# Nanobody design against NADH dehydrogenase 1 alpha subcomplex subunit 2

The target was NADH dehydrogenase [ubiquinone] 1 alpha subcomplex subunit 2: MAAAVVRGLGSALAKNLREIRIHVCQTSAASKGTRDFVEQHYVDLKRANADFPILVRECSGVEARLWARYDLGKERSVSLDNMSVDQVAQSLHTLVQAKP

The starting nanobody, numbered sequentially along its chain, was: QVQLVESGGGLVQAGGSLRLSCAASGLEFEFYGMGWFRQAPGKEREFVAAIRMFGGIDYADSVKGRFTISRDNSKNTQYLQMNSLKPEDTAVYYCAAGRKLYLTRESDYAYWGQGTQVTVSS

Computed backbone of the complex, before any changes:
Amino acid sequence: MAAAVVRGLGSALAKNLREIRIHVCQTSAASKGTRDFVEQHYVDLKRANADFPILVRECSGVEARLWARYDLGKERSVSLDNMSVDQVAQSLHTLVQAKP
Amino acid sequence: QVQLVESGGGLVQAGGSLRLSCAASGLEFEFYGMGWFRQAPGKEREFVAAIRMFGGIDYADSVKGRFTISRDNSKNTQYLQMNSLKPEDTAVYYCAAGRKLYLTRESDYAYWGQGTQVTVSS
Repeated sequence: MAAAVVRGLGSALAKNLREIRIHVCQTSAASKGTRDFVEQHYVDLKRANADFPILVRECSGVEARLWARYDLGKERSVSLDNMSVDQVAQSLHTLVQAKP
Repeated sequence: QVQLVESGGGLVQAGGSLRLSCAASGLEFEFYGMGWFRQAPGKEREFVAAIRMFGGIDYADSVKGRFTISRDNSKNTQYLQMNSLKPEDTAVYYCAAGRKLYLTRESDYAYWGQGTQVTVSS
């Protein structure tokens, strides 16, 4: 599921978004799905969107969270705590499709 | 064909400095974390330092404050600046590359160099 979601996004991130940020704890159980998502899918996503900012920040004790920045400085975020890899991928897809 | 080639090793007096380089080819360097390990004769190979893909850095306690890891993605090269060297730093130093988010264990690395000898005389 996550791999198919990432493939479906293709090179299209910049169509609706200006930036994605991912915050993740290096060790917590709550961030495990987010760590797994980054390890499994970041490279493919970045290769498909080479000029698009995908920022990953590792912070001890941080809530796992996904931010998307849109036009006109608008942002949305979603908690990724305790999500599976598939749920993280779906959260990204939802933010890519949003029209704030 | 991935290759990691270390250079800069040699003989140095205690208190001295060396800078190790590791040139990588055959991989997309920006997508790998890079590390250094060392092995003294008769001992297990041990972690020294890592610089992760997203910029985080880890050092073994025994080298903190004396060694500095860095990377230059435009040259596909990582570096280990070793200052205040002690005889106990004598070892073969290995460059390694991996895609894991954390890179402090040997099993986190997919590719390894052949090693460069560092000898610190008292």

All structures and changes in binding came from prediction, and none was measured.

Round 1. E28Q+L101R altered the starting nanobody, the first template. Its E28 in CDR1 formed a salt bridge with target R47, while L101 in CDR3 lay against target R35 and E39 and hydrogen-bonded to E39 through its backbone. With this pair in place, the binder was predicted to bind far more loosely. No reliable complex emerged. Losing the salt bridge or bringing a positive charge near R35 could each have been responsible.

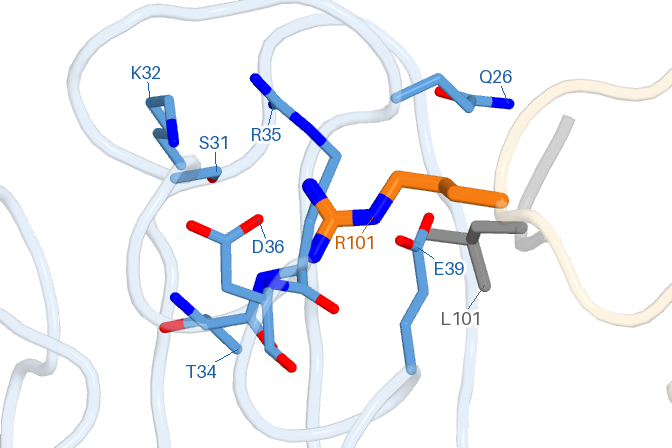
L101R is laid onto the template's pose near target R35, D36 and E39, with the old side chain gray, the new one orange and target residues blue. The close-ups each come from a single predicted structure, whose polar contacts are dashed; only those that persist from model to model count as bonds in the text.

Round 2. F54M changed a CDR2 phenylalanine that rested on target V38, Y42 and V56, where a helix meets a strand. The computed outcome was a binder likely much looser than the template. The variant could not be placed with confidence. Methionine is also hydrophobic, so this lone replacement suggested that the patch needed something more, perhaps the shape of a broad, rigid ring.

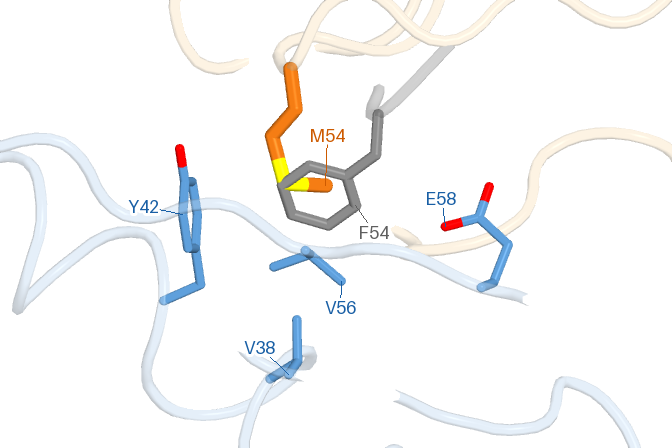
F54M is shown with target V38, Y42, V56 and E58.

Round 3. F31W+Y102L replaced CDR1's F31, which touched target Y42, V43, K46 and R47, and CDR3's Y102, which lay against target Q26 and hydrogen-bonded to its backbone. Here the pair kept predicted binding steady, and the template stayed. W31 retained all but the R47 contact, while L102 traded Q26 for T27. The tyrosine's hydrogen bond appeared dispensable, although opposing effects could have canceled.

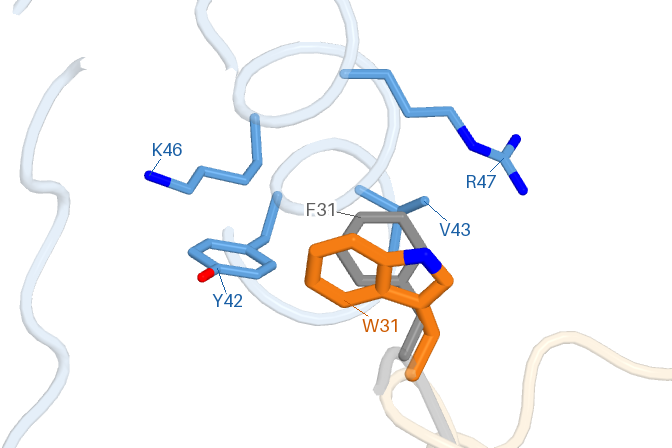
F31W is shown with target Y42, V43, K46 and R47.

Round 4. Y102L+S107E again removed the tyrosine beside target Q26 and also changed CDR3's S107, which had no lasting target contact. Prediction placed the variant above the template, and it became the new template. L102 only grazed target T27, E107 made no stable contact, and binder F54 gained contact with target E58. A small rearrangement of the loops was possible, but the contacts did not clearly explain the gain or assign it to either replacement.

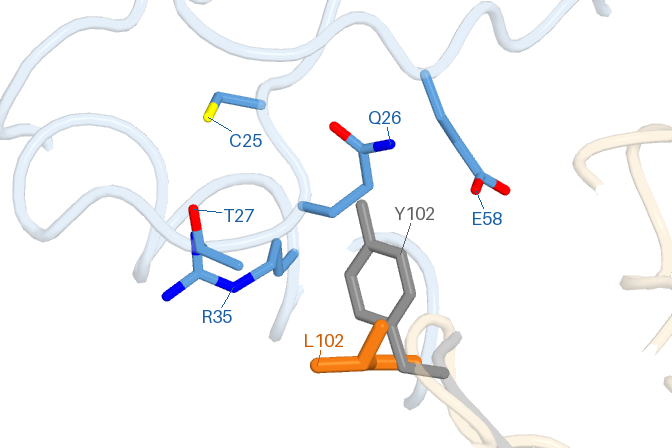
Y102L is shown with target Q26, T27, R35 and E58.

Round 5. F54Y+L101Y put tyrosines at two hydrophobic positions. F54 had touched target V38, Y42, V56 and E58, and L101 had touched R35, V38 and E39. The resulting binder was expected to bind about as before, so neither replacement was kept. Y54 held only V38 and V56. Y101 touched R35, V38 and E58, kept the backbone hydrogen bond to E39 and added a hydrogen bond to E58. Binder M53 gained target V43, while F31 lost Y42. Gains and losses seemed to balance.

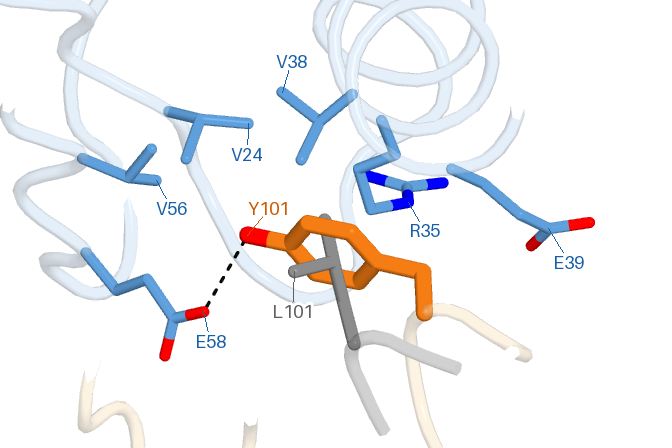
L101Y is shown with target R35, V38, E39 and E58.

Round 6. R52K+R99Y replaced two binder arginines. R52 in CDR2 formed a salt bridge with target E58, and R99 in CDR3 touched target V43 near the like-charged R47. The prediction was for a binder much looser than the template. It gave no dependable pose. Keeping a positive charge at 52 and removing a possible repulsion at 99 was not enough, and the damage could not be traced to one site.

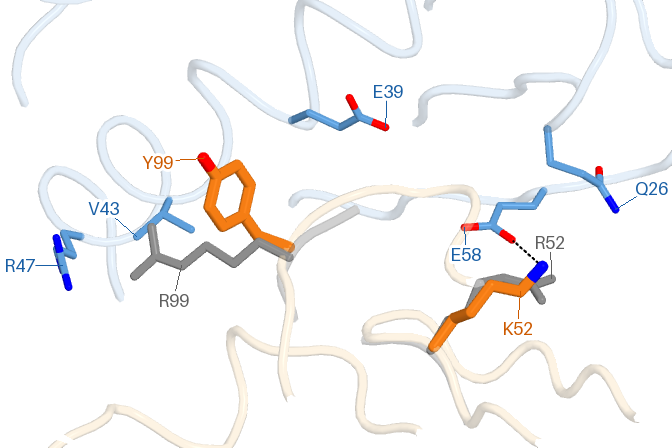
R52K and R99Y are shown with target E39, V43, R47 and E58.

Round 7. R52Q+F54I changed the arginine paired with target E58 and the ring lying across V38, Y42, V56 and E58. Here the replacements sharply lowered predicted binding. The binder's position became uncertain. Isoleucine, branched and lacking a flat face, may have covered the patch poorly, in keeping with round 2, though glutamine could also have contributed.

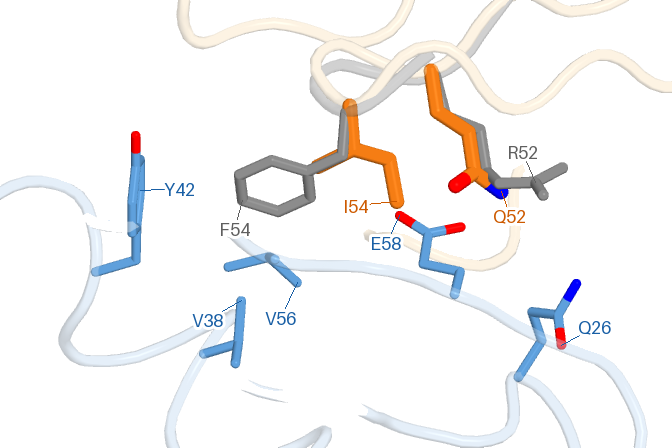
R52Q and F54I are laid onto the template's pose near target V38, Y42, V56 and E58.

Round 8. E28Y+F54H replaced the binder's salt-bridge partner for target R47 and, again, the phenylalanine over V38, Y42, V56 and E58. The variant ranked far below the template in predicted binding. No trustworthy complex was found. Histidine's ring is smaller and more polar than phenylalanine's, and tyrosine lacks glutamate's charge, so either change might have weakened the interface.

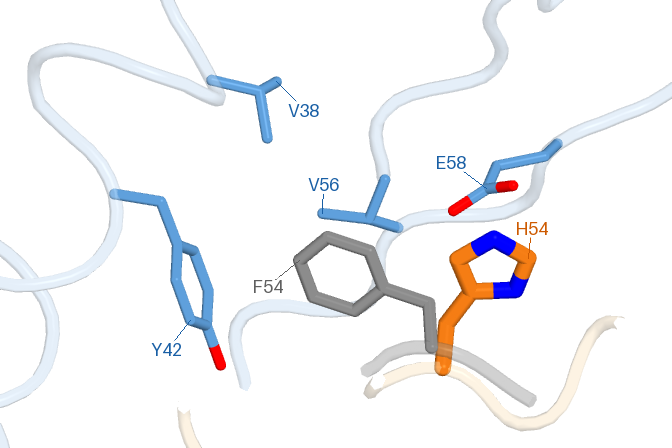
F54H is laid onto the template's pose near target V38, Y42, V56 and E58.

Round 9. R52S shortened the binder side chain that lay against target E58 and formed a salt bridge with it. Once serine was in place, the binder was predicted to bind more tightly, and this became the template. S52 hydrogen-bonded to E58, and the backbone of binder G56 gained a hydrogen bond to the same glutamate. A small polar residue probably let CDR2 settle closer to the target strand. This single replacement showed that the prediction did not depend on that salt bridge.

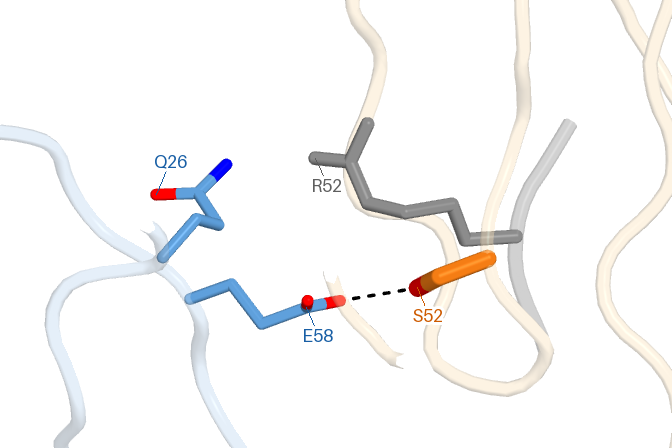
R52S is shown with target Q26 and E58.

Round 10. I57T changed a CDR2 residue that made no persistent contact with the target. The computed result was a binder likely on par with the template, which was retained. Threonine also stayed clear of the target, so its added polarity presumably had little to act on.

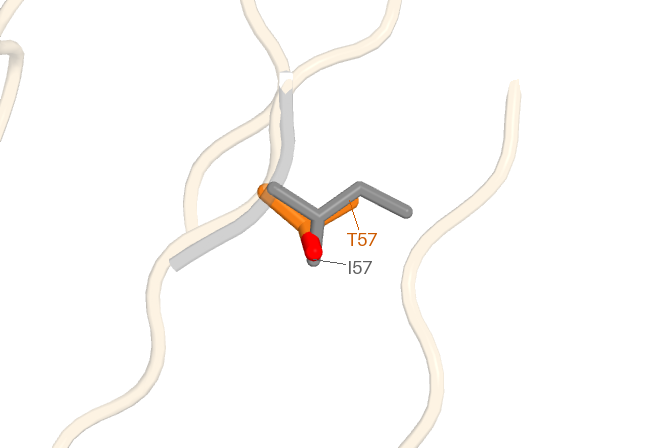
I57T is shown with no target residue close enough to be drawn.

Round 11. F54D+L101F replaced the ring on target V38, Y42 and V56 and the leucine on R35, V38 and E39. Here the pair greatly reduced predicted binding. The complex could not be modeled reliably. Aspartate would have put a negative charge on a hydrophobic patch near target E58, a plausible cause, although the larger residue at 101 was not tested separately.

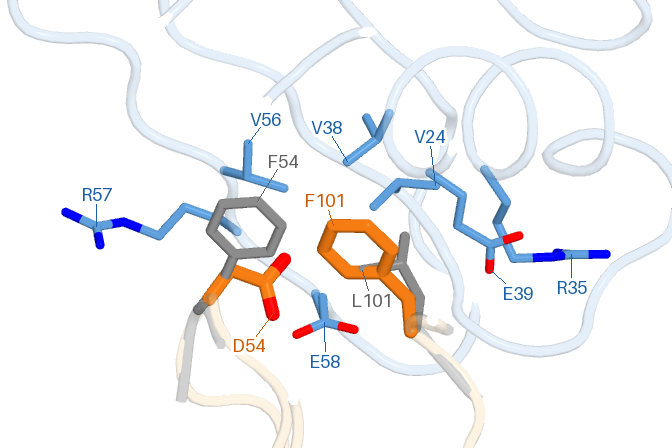
F54D and L101F are laid onto the template's pose near target R35, V38, E39, V56 and E58.

Round 12. K100R exchanged a CDR3 lysine resting against target E39 for another positive residue. Prediction put the variant level with the template, so lysine stayed. R100 kept the contact and added a salt bridge to E39. The pairing brought no clear gain, perhaps because an exposed salt bridge must compete with water.

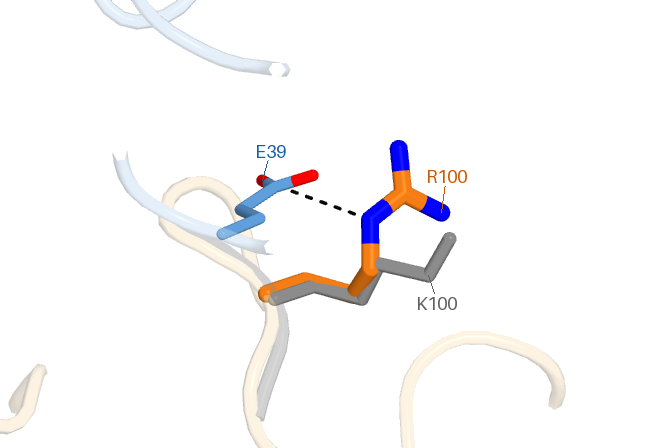
K100R is shown with target E39.

Round 13. F31W+K100H changed the phenylalanine touching target Y42, V43 and K46 and the lysine touching E39. With both replacements, the binder was expected to bind far more loosely. Its placement was unresolved. W31 had been tolerated in round 3, so suspicion fell on histidine, which is shorter than lysine and mostly uncharged. That earlier test, however, had involved a different template and partner replacement.

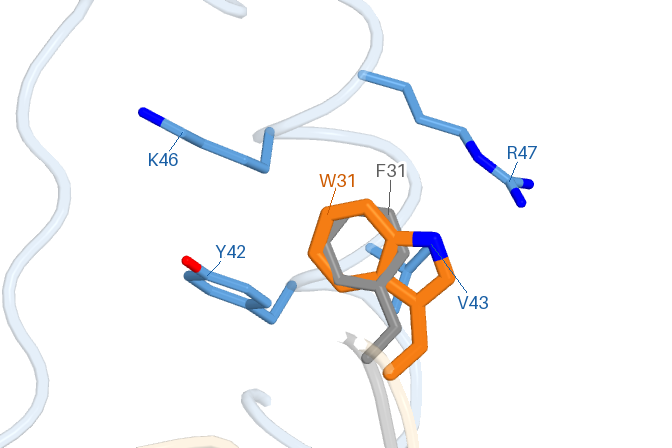
F31W is shown with target Y42, V43, K46 and R47.

Round 14. E28W+K100Y put aromatic residues in place of the binder's glutamate at target R47 and its lysine at target E39. The modeled outcome was a binder likely much looser than the template. No convincing pose remained. Both replacements removed a charge complementary to the target helix, which may have caused the loss, but their shares were unknown.

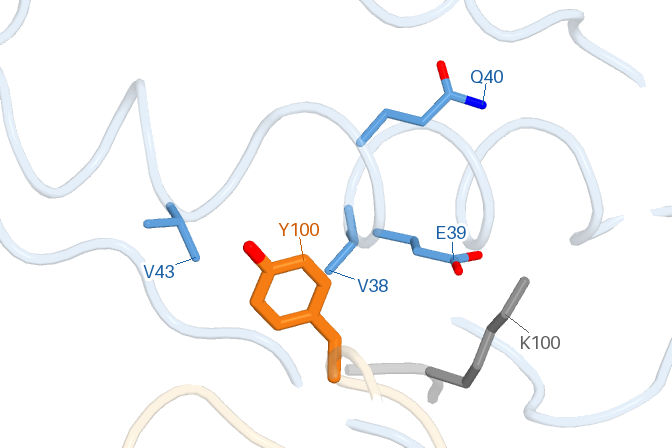
K100Y is shown with target V38, E39, Q40 and V43.

Round 15. K100R+L103A changed the lysine beside target E39 and a CDR3 leucine with no sustained target contact. Here the pair raised predicted binding, and both replacements entered the template. R100 touched target E39 and V43 and formed hydrogen bonds with E39 involving each residue's backbone. Binder R99 gained a salt bridge to E39, and L101 reached E58. Meanwhile, F31 lost target Y42 and K46, and G56 lost its hydrogen bond. Since K100R alone had been neutral, the gain needed L103A, by itself or with arginine. Alanine still made no stable contact and may have let CDR3 reseat against the helix.

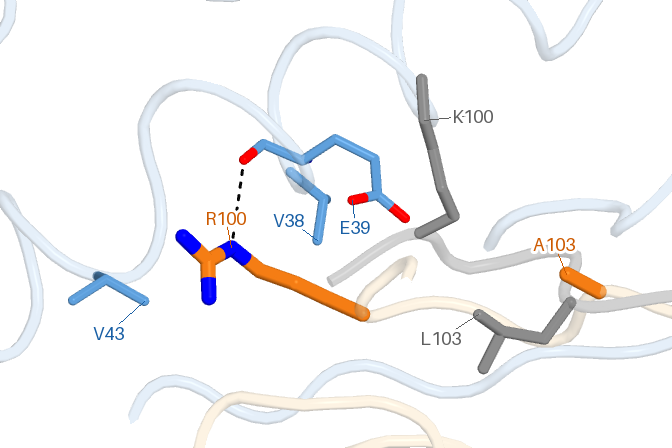
K100R and L103A are shown with target V38, E39 and V43.

Round 16. M53L+L101F replaced CDR2's methionine on target Y42 and the leucine touching R35, V38, E39 and E58. The variant fell far below the template in predicted binding. L53 still touched Y42, and F101 kept the leucine's contacts while adding target V24 and V56. Binder F31 regained Y42 and R100 formed a salt bridge with E39, but R99 lay less closely against E39 and R100 lost V43. The ring may have nudged CDR3 out of position, though the contacts did not account well for so large a drop, and M53L could have contributed.

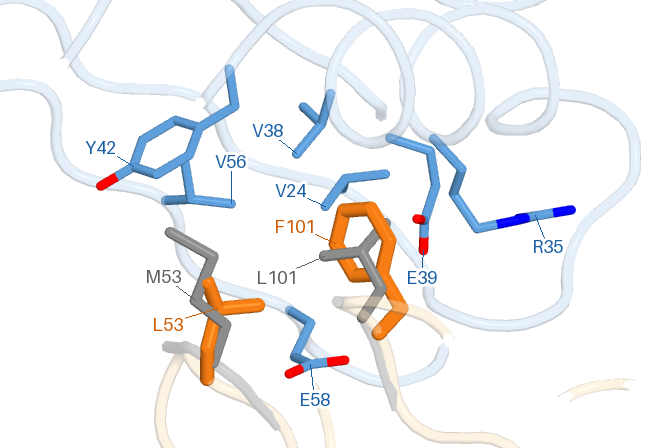
M53L and L101F are shown with target V24, R35, V38, E39, Y42, V56 and E58.

Round 17. F54L+D58N changed the ring over target V38, Y42 and V56 and a CDR2 aspartate that only brushed Q26. With these replacements, the binder was predicted to bind much more loosely. L54 touched Y42, V56 and E58 but lost V38, while N58 remained marginal. Binder R99 lost its hold on target E39, and R100 exchanged its backbone hydrogen bond for a salt bridge there. Poorer filling of the patch may have disturbed CDR3, consistent with round 2, but D58N was not excluded.

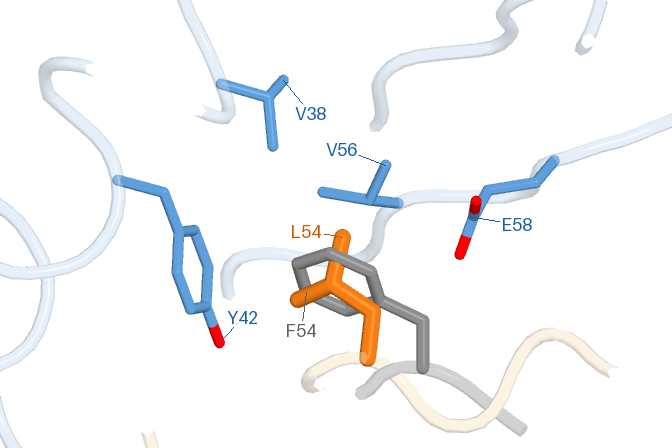
F54L is shown with target V38, Y42, V56 and E58.

Round 18. R100E+L101S replaced the neighboring CDR3 residues that hydrogen-bonded to target E39. R100 also touched V43, and L101 touched R35, V38 and E58. The computed outcome was a binder likely far looser than the template. No credible complex formed. Glutamate would be expected to repel E39, and serine would leave much of the leucine's space empty, so either could have hurt.

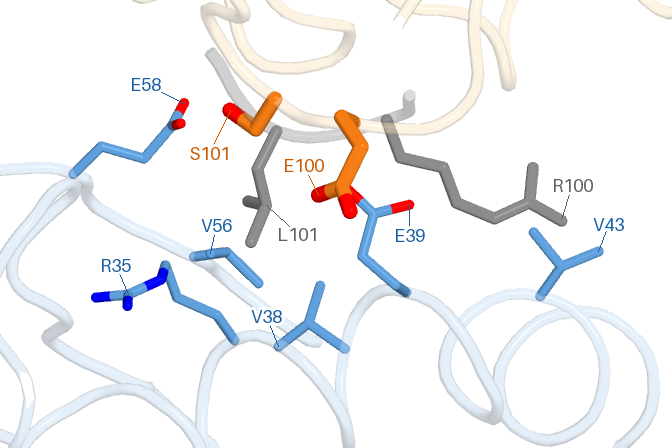
R100E and L101S are laid onto the template's pose near target R35, V38, E39, V43 and E58.

Round 19. M53G+L101E replaced the methionine on target Y42 and the leucine among R35, V38, E39 and E58. Here the pair lowered predicted binding by a wide margin. The pose was again uncertain. Glycine removed a side chain and may have loosened CDR2, while glutamate would have sat near acidic E39 and E58, a cost that nearby R35 might not offset.

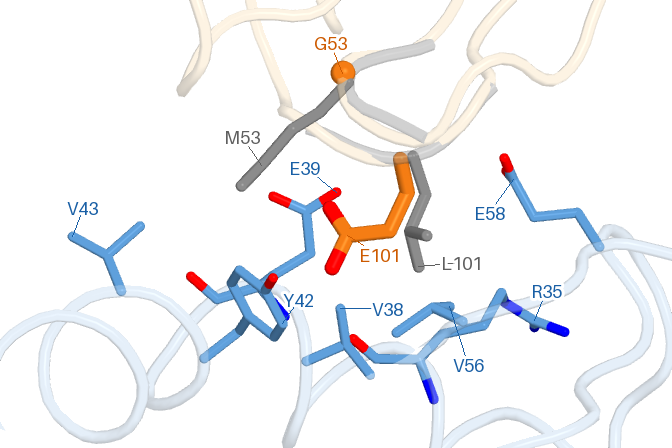
M53G and L101E are laid onto the template's pose near target R35, V38, E39, Y42 and E58.

The best design was the template from round 15, carrying R52S+K100R+Y102L+L103A+S107E. It had a confidently modeled interface and far better predicted binding than the start. Its sequence was: QVQLVESGGGLVQAGGSLRLSCAASGLEFEFYGMGWFRQAPGKEREFVAAISMFGGIDYADSVKGRFTISRDNSKNTQYLQMNSLKPEDTAVYYCAAGRRLLATREEDYAYWGQGTQVTVSS

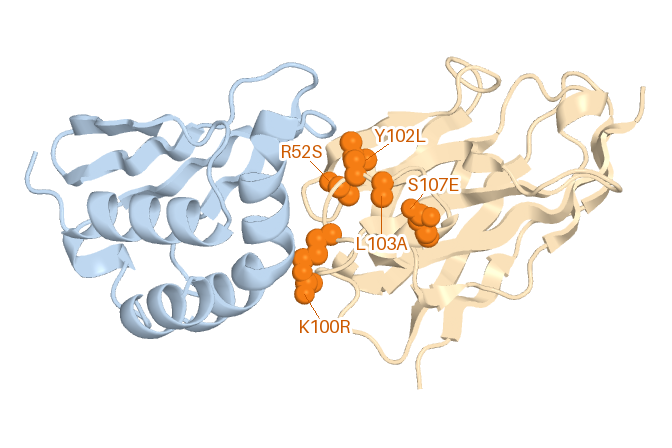
The final complex is shown with the target pale blue, the binder pale orange and side chains that differ from the start as orange spheres.

The predictions favored a binder that covered the target's hydrophobic patch and engaged the charges around it. Binder position 54 did best with phenylalanine over target V38, Y42 and V56. Methionine alone was very unfavorable there, and tyrosine was the only substitute seen in a variant that held level. Leucine at 101 fitted among target R35, V38, E39 and E58, while binder M53 and F31 supplied hydrophobic contact with Y42 and V43, respectively.

Around that core, the predictions favored arginines at binder positions 99 and 100 facing target E39, a small polar serine at 52 facing E58, and glutamate at 28 facing R47, although E28 was never replaced alone. Binder L102 ended up against target Q26 and E58, with a backbone hydrogen bond to E58. A103 and E107 accompanied predicted gains without steady target contacts, so positions outside the interface also deserved attention.

The predictions argued against giving up the large ring at 54. On the weaker evidence of paired replacements, they also disfavored charged or small polar residues at 101 and the loss of charge at 28 or 100. An extra salt bridge or a wider set of contacts did not by itself mean tighter predicted binding.